# Ranking minibinder variants against an Actinomycetes CYTH protein

The target is a CYTH domain-containing protein from Actinomycetes.

Target sequence: MMEIERKFLVVDDSWRSAVVSRRQIVQAYLAIGERSQVRVRSTGDQAWITVKGQAAGVSREEFETEVPVDFVDGVRAAGLCDGEPVEKERHVVAVEGHQFEVDVFHGANEGLILAELELDAPDAEFPRPGWLGTEVTDDKRYRNAYLAKSPYDTW

Starting minibinder: MRIRLRAINLSGEETERLRSLRRRALKSDDPREREEAQREIARRAREDPSTPAWPLVLAALGVGLGSEELVEAGKRAFREIARRQQ

Modelled complex:
Amino acid sequence: MMEIERKFLVVDDSWRSAVVSRRQIVQAYLAIGERSQVRVRSTGDQAWITVKGQAAGVSREEFETEVPVDFVDGVRAAGLCDGEPVEKERHVVAVEGHQFEVDVFHGANEGLILAELELDAPDAEFPRPGWLGTEVTDDKRYRNAYLAKSPYDTW
Amino acid sequence: MRIRLRAINLSGEETERLRSLRRRALKSDDPREREEAQREIARRAREDPSTPAWPLVLAALGVGLGSEELVEAGKRAFREIARRQQ
Repeated sequence: MMEIERKFLVVDDSWRSAVVSRRQIVQAYLAIGERSQVRVRSTGDQAWITVKGQAAGVSREEFETEVPVDFVDGVRAAGLCDGEPVEKERHVVAVEGHQFEVDVFHGANEGLILAELELDAPDAEFPRPGWLGTEVTDDKRYRNAYLAKSPYDTW
Repeated sequence: MRIRLRAINLSGEETERLRSLRRRALKSDDPREREEAQREIARRAREDPSTPAWPLVLAALGVGLGSEELVEAGKRAFREIARRQQ
């Protein structure tokens, strides 16, 4: 079974008291196509280039290798990005035995905060803390590849 | 199905070469320069097993050009490098 991911808007900042870790993420796309996408991603101390293929049933091919940490900045400076880089700080937030990933976006997506939760099944129960807002799982505007092409500041 | 390689064997010189070739393959105003750069990326993806990023740059070129042939060539080359490094 594929991992199930649910996405939500965030209605206040009370989640910050339950953060257990955080990291910076800068993500840029080299190419976004109908069947495949290629991205580079940096966490500040590591970077990767990833090819994601189209899903085939319950699986999707992923091909990934590390690259130097300055590779993302170099691709951006050379004008090789498809769309705008997606910049965010990812916070892991512990809630009743679950871990939400609360992403605070920056740059062209400043002001956007999204919570994501991975579940084992489509009907899995999960806690709904007071800061968890409207579910946007099926709203493609909140996908990273879409944000690269249509940044939040242009909505 | 995920294939990951952890090798970071890129000098600053190789990193600049990757970026320069991709820029030329996609953005040069001279079609001959674009084709030459595309062929060089394909050659390195096929022939340089120490730099697993080359196959993925080839796949990116394929996506950008709408060429499934190049995307698949990049995937095949990456799988071959992974096989040799296991």

All structures and binding outcomes here are computed, not measured.

## 1. R22L

In the binder's first helix, R22 rests against target L30 and hydrogen-bonds to the backbone of target L30 and L80. What happens when leucine takes its place?

Result: A predicted gain, and this candidate becomes the working design. L22 gives up the hydrogen bonds but packs against both target leucines, while binder R19 picks up target F71. A nonpolar side chain probably suits this greasy patch better.

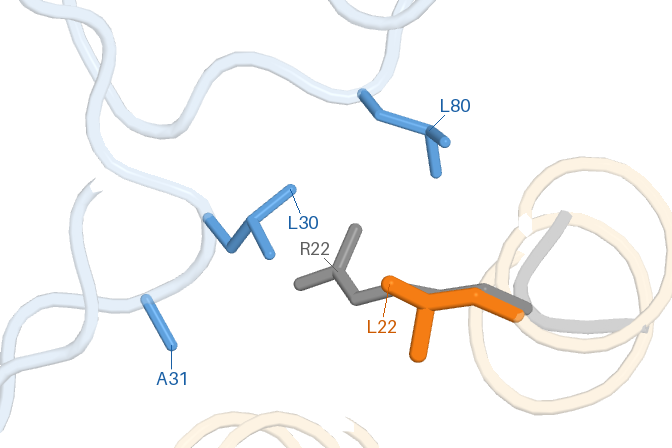
R22L beside target L30, A31 and L80, with the old side chain gray, the new one orange and target residues blue. Each close-up shows one of several predicted models, with close polar atoms joined by dashes; the text counts only contacts that most of the models share.

## 2. A7Q

Binder A7 sits in a loop, making no lasting contact with the target. Does the longer reach of glutamine matter?

Result: Predicted binding is essentially unchanged, so A7 stays. Q7 only grazes target E66, apparently too lightly to count.

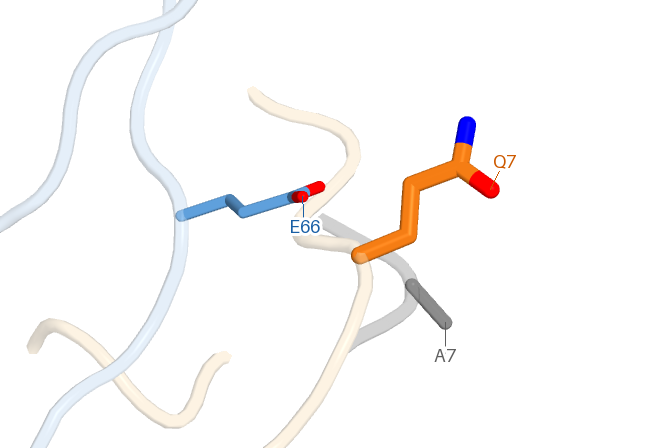
A7Q near target E66.

## 3. R4E, A60E and F78I

R4, on the binder's strand, forms a salt bridge with target E64. A60 in helix 3 meets target L30 and V38, and F78 in helix 4 covers target F63, E64 and T65. How do two glutamates and an isoleucine fare?

Result: A large predicted loss, and the swaps are dropped. No reliable bound arrangement emerges, so the reasons are conjecture: E4 may repel target E64, E60 may bury a charge, and I78 may cover less of the target strand.

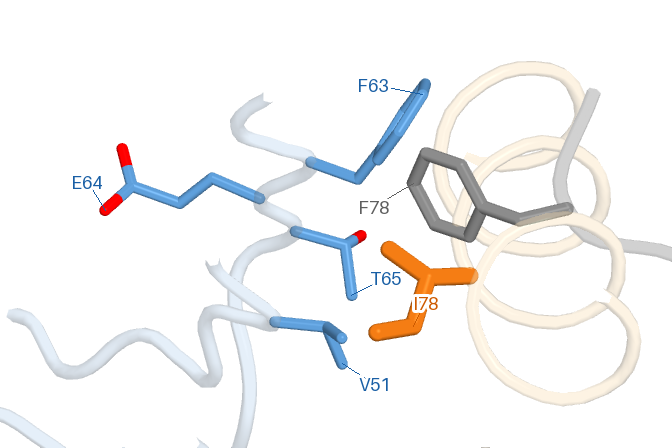
F78I with target V51, F63, E64 and T65.

## 4. P52Q, V57F and A60V

Along binder helix 3, P52 touches target T65, V57 brushes target I49, and A60 sits against target L30 and V38. What does enlarging all three do?

Result: The candidate scores far below the working design and is set aside. F57 reaches target I49 and F71, but Q52 leaves the target and V60 retains only target V38. Other contacts shift too, with binder A59 losing target V51, which suggests that the added bulk reseats the helix.

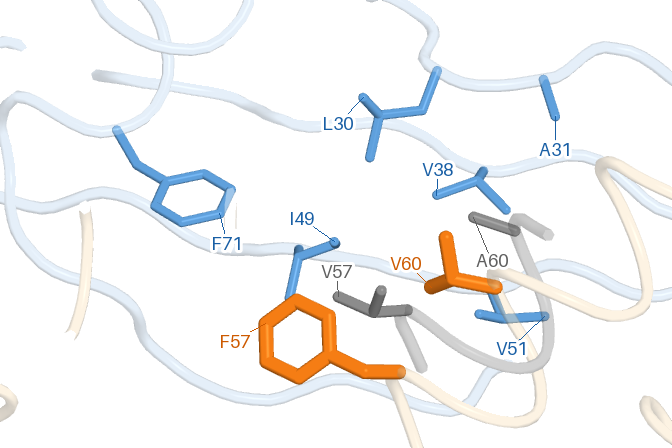
A60V and V57F among target L30, V38, I49 and F71.

## 5. L10W

The binder's loop residue L10 leans on target P68. What difference does tryptophan make?

Result: The swap is predicted to be tolerated, with no clear advantage, and L10 remains. W10 touches target V67 as well as P68, while binder M1 loses target E61. This loop seems to have room for a ring without needing one.

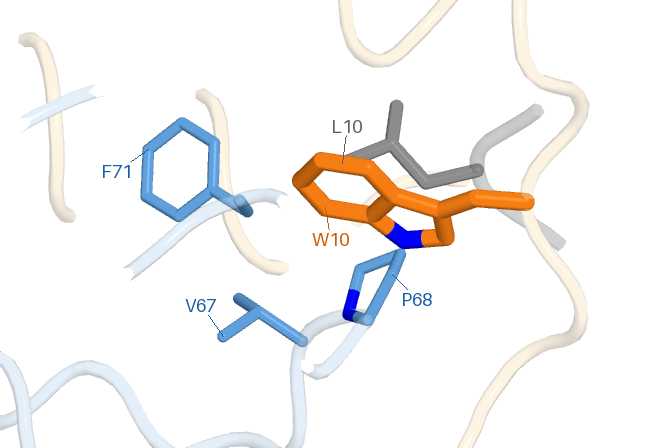
L10W beside target V67, P68 and F71.

## 6. I3A, L56I and R79N

Binder strand residue I3 pairs with the backbone of target E62 and E64 and touches target F63. L56 in helix 3 nestles among target I49, V51, F63 and E64. R79 in helix 4 meets that same F63 and forms a salt bridge with target E61. What follows from shortening I3 and R79 while reshaping L56?

Result: Predicted binding is sharply reduced, and nothing carries forward. The complex is too uncertain to read contacts from. All three positions surround target F63, so poorer packing around that ring is a plausible cause.

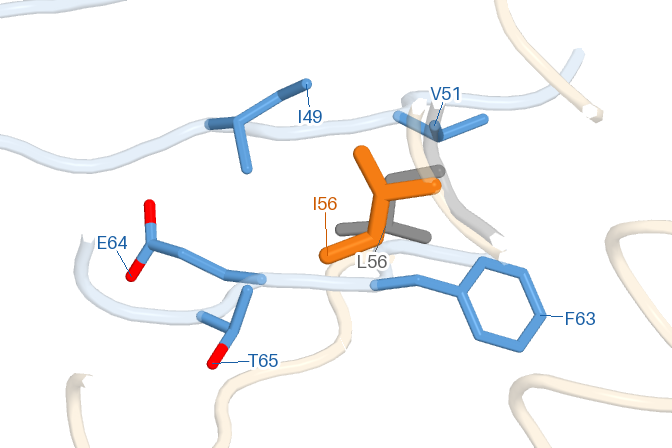
L56I laid onto the earlier design's pose, near target I49, V51 and F63.

## 7. L5F, L56I and A60V

On the binder's strand, L5 shares a backbone hydrogen bond with target E64. In helix 3, L56 and A60 face the target's nonpolar patch, including L30, V38, I49 and V51. How does a candidate with different nonpolar residues at all three rank?

Result: The set is predicted to be severely damaging and is discarded. The binder cannot be placed with confidence. Isoleucine and valine branch close to the backbone, which may suit neither the helix nor its fit against the target.

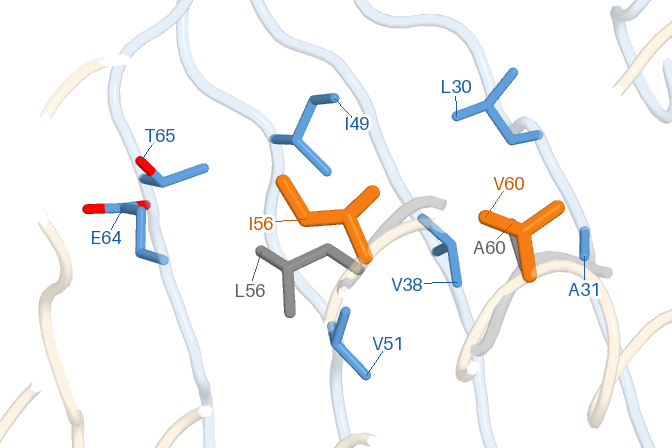
L56I and A60V facing target L30, V38, I49 and V51.

## 8. L5Q, A60L and G64I

Binder G64, in helix 3, lies just within reach of target A31, a turn beyond A60 on target L30 and V38. What if both grow, and strand residue L5, paired with target E64, becomes glutamine?

Result: These swaps are predicted to weaken binding greatly, so the working design stands. There is no dependable model of the complex. Two bulkier side chains could hold helix 3 off the target, although Q5 may contribute.

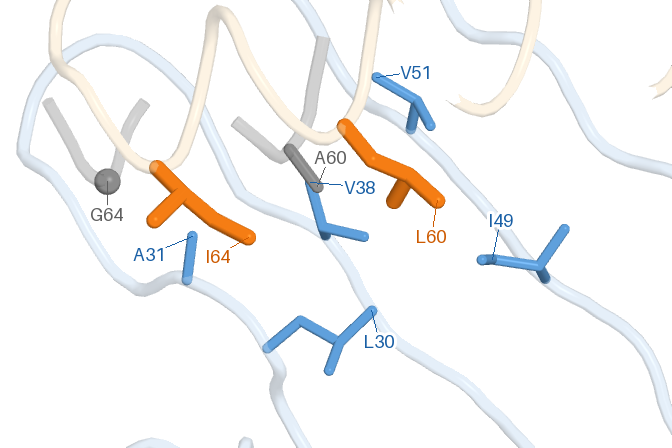
A60L and G64I with target L30, A31 and V38.

## 9. L5F, L56A and R79Q

In the binder, L5 pairs with target E64, L56 contacts target I49, V51, F63 and E64, and R79 engages target E61 and F63. Where does a larger residue at 5, with smaller ones at 56 and 79, leave the candidate?

Result: It scores far below the working design and is not kept. F5 adds backbone pairing with target E66 and packing with T65, but A56 reaches only target I49, and Q79 lacks the salt bridge. Those losses likely outweigh the extra strand contacts.

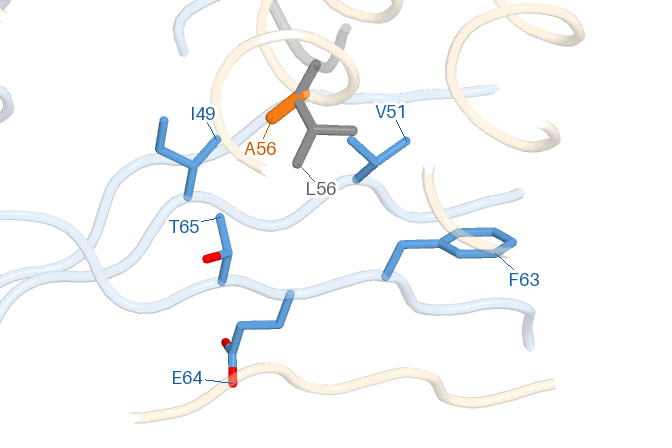
L56A among target I49, V51, F63 and E64.

## 10. R19H, L22D and K75M

In binder helix 1, R19 lies along target F71, G74 and V75, and L22 meets target L30 and L80. K75 in helix 4 touches target F63 and forms a salt bridge with E61. What comes of histidine, aspartate and methionine here?

Result: A large predicted loss, leaving the working design as it is. No trustworthy pose is available, but one suspect is D22, which would put a charge against two target leucines.

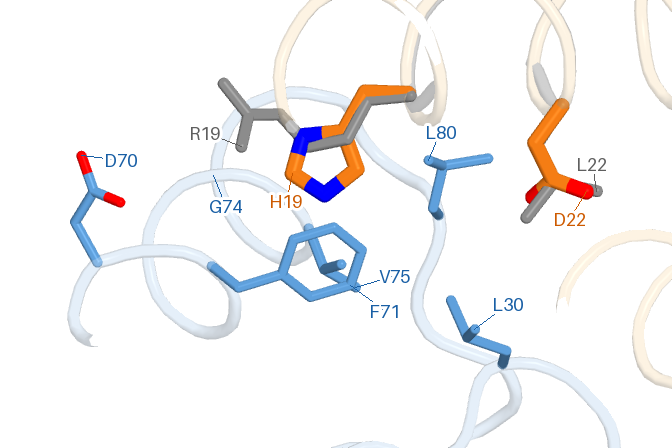
R19H and L22D laid onto the earlier design's pose, near target L30, F71, V75 and L80.

## 11. M1W, R19L and R79V

M1 opens the binder's strand, touching target E61 and pairing with the backbone of E62. Binder R19 lies on target F71, G74 and V75, and binder R79 engages target E61 and F63. What is the effect of tryptophan plus two nonpolar replacements for arginine?

Result: Predicted binding is improved, and all three swaps enter the working design. W1 adds a backbone hydrogen bond to target R60 and contact with F63. L19 adds target L80, while V79 keeps target F63 without the salt bridge. Binder L5 also pairs with target E66. Better nonpolar packing and longer strand pairing may explain the gain, but no single swap can be credited.

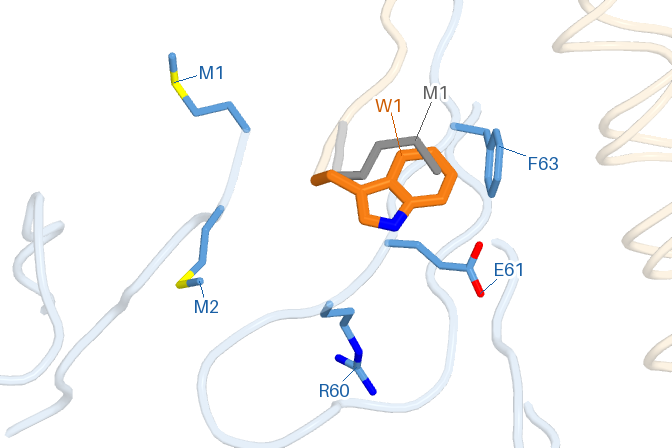
M1W beside target R60, E61 and F63.

## 12. R2A, A60V and V71I

Binder strand residue R2 forms salt bridges with target E3 and E62. A60 sits on target L30 and V38, and V71 in helix 4 skims target S36. What if the first shrinks and the others grow a little?

Result: The combination is predicted to weaken binding substantially and is dropped. A2 loses both salt bridges, while V60 and I71 keep the same neighbors. Lost charge pairing, crowding at position 60, or both could be responsible.

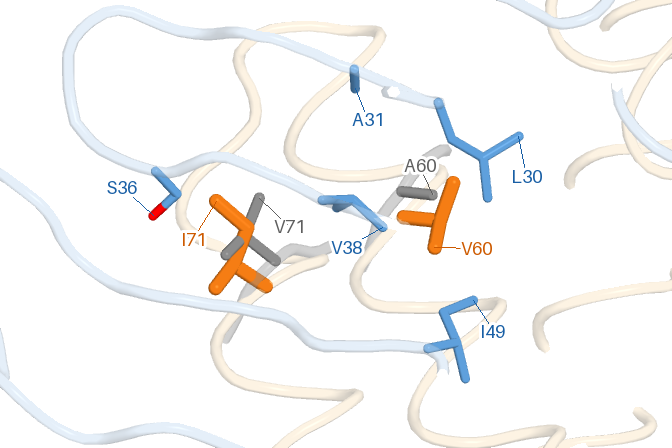
A60V and V71I with target L30, S36 and V38.

## 13. W1M, G64R and V79R

Binder W1 pairs with target R60 and E62 and touches E61 and F63. Binder V79 also touches that F63, while G64 in helix 3 hardly meets target A31. What happens when positions 1 and 79 revert and glycine becomes arginine?

Result: The candidate scores above the working design and replaces it. R64 hydrogen-bonds to the backbone of target L30 and L80, as R22 originally does, and lies against target A31 and D82. R79 regains its salt bridge with target E61, and M1 keeps only its pairing with target E62. The new bonds from R64 are an appealing explanation, though that swap is not tested alone.

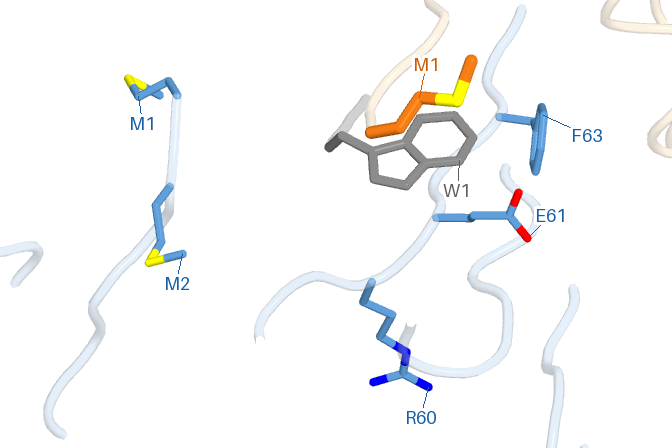
W1M beside target R60, E61 and F63.

## 14. R4N, I8Y and K75L

Binder R4 and K75 form salt bridges with target E64 and E61 respectively, and loop residue I8 spans target E66, V67 and P68. How does removing two charges and adding a ring play out?

Result: Predicted binding is about the same, and the swaps are not retained. N4 scarcely reaches target E64, Y8 keeps the loop's contacts, and L75 rests on target V51 and F63. Either these salt bridges matter little or new packing offsets their loss.

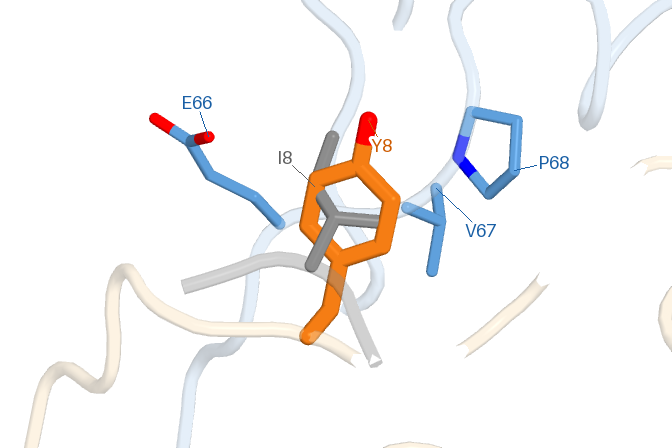
I8Y along target E66, V67 and P68.

## 15. V63L, K75F and R79Q

V63 in binder helix 3 touches target A31 and S36. In helix 4, K75 and R79 both contact target F63 and pair with the charge of E61. What do leucine, phenylalanine and glutamine bring?

Result: The candidate scores roughly level with the working design, which stays. L63 adds target Q37, and F75 spreads over a broad patch including target V51, A55, V58 and F63. Both salt bridges disappear, so packing may simply be replacing charge attraction.

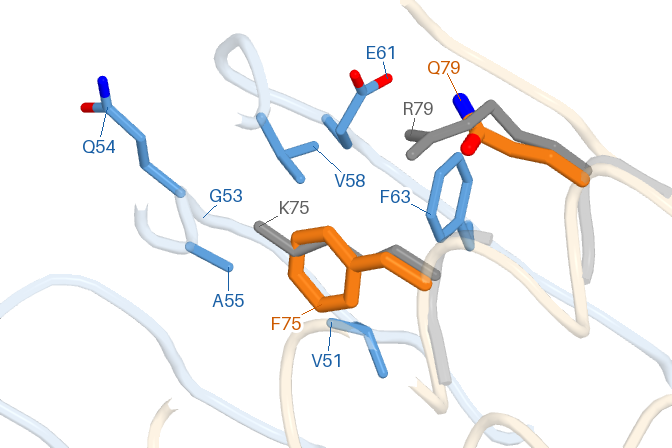
K75F and R79Q near target V51, V58, E61 and F63.

## 16. I3Y

On the binder's strand, I3 pairs with target E62 and E64 and touches F63. Does an aromatic side chain change the ranking?

Result: Tyrosine is predicted to be tolerated but neutral, and I3 is kept. Y3 makes the same contacts, although binder K75 loses its salt bridge with target E61. The preserved pairing and packing probably account for the tie.

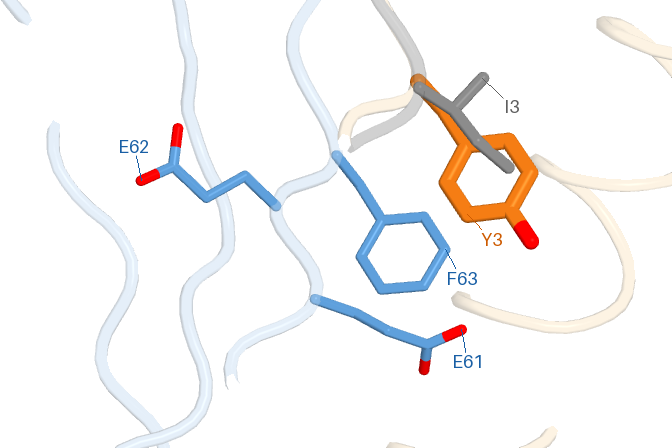
I3Y beside target E61, E62 and F63.

## 17. R4H, L10M and K27L

Binder R4 forms a salt bridge with target E64, loop residue L10 touches target P68 and F71, and K27 in helix 1 hydrogen-bonds to the backbone of target G79. What does exchanging all three do?

Result: There is no clear predicted gain or loss, and the working design holds. H4 hydrogen-bonds to target E64, M10 keeps only target P68, and L27 makes just glancing contact. The lost interactions appear to contribute little.

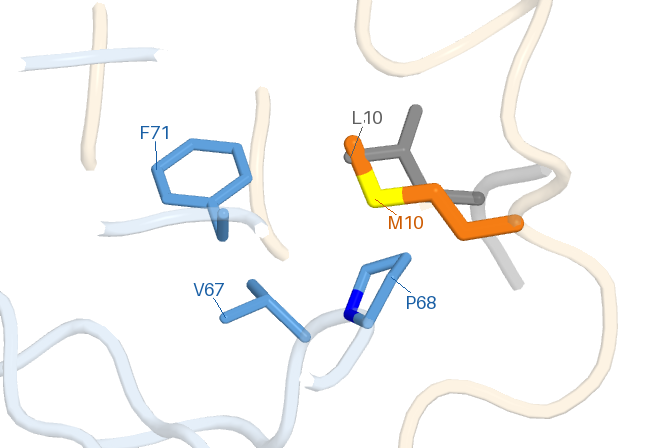
L10M near target V67, P68 and F71.

## What the predictions favor

The top-ranked design carries R19L, R22L and G64R, and its predicted binding is greatly improved over the start.

Final sequence: MRIRLRAINLSGEETERLLSLLRRALKSDDPREREEAQREIARRAREDPSTPAWPLVLAALGVRLGSEELVEAGKRAFREIARRQQ

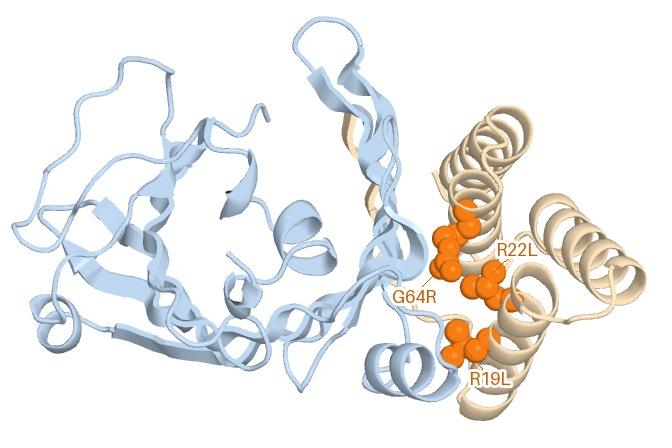
The final complex, with the target pale blue, the binder pale orange and side chains that differ from the start as orange spheres.

The predictions favor a binder whose strand, at positions 1, 3 and 5, pairs with the backbone of target E62 to E66. Helix 3 does best with leucine at 56 against target I49, V51 and F63, and a small alanine at 60 against target L30 and V38. Every candidate altering either position shows a large predicted loss, although each carries other swaps too.

In helix 1, leucines at 19 and 22 suit the nonpolar surface around target F71, V75 and L80, while arginine at binder position 64 supplies hydrogen bonds to the nearby target backbone. Binder F78 covers the target strand, and binder R2, R4, K75 and R79 meet its glutamates, though the last three can be replaced in some combinations.

Extra bulk at binder positions 3, 7, 8 and 10 is predicted to be tolerated without clear benefit. The predictions argue against shrinking or reshaping binder L56, enlarging A60, and placing acidic side chains against the target's nonpolar patches.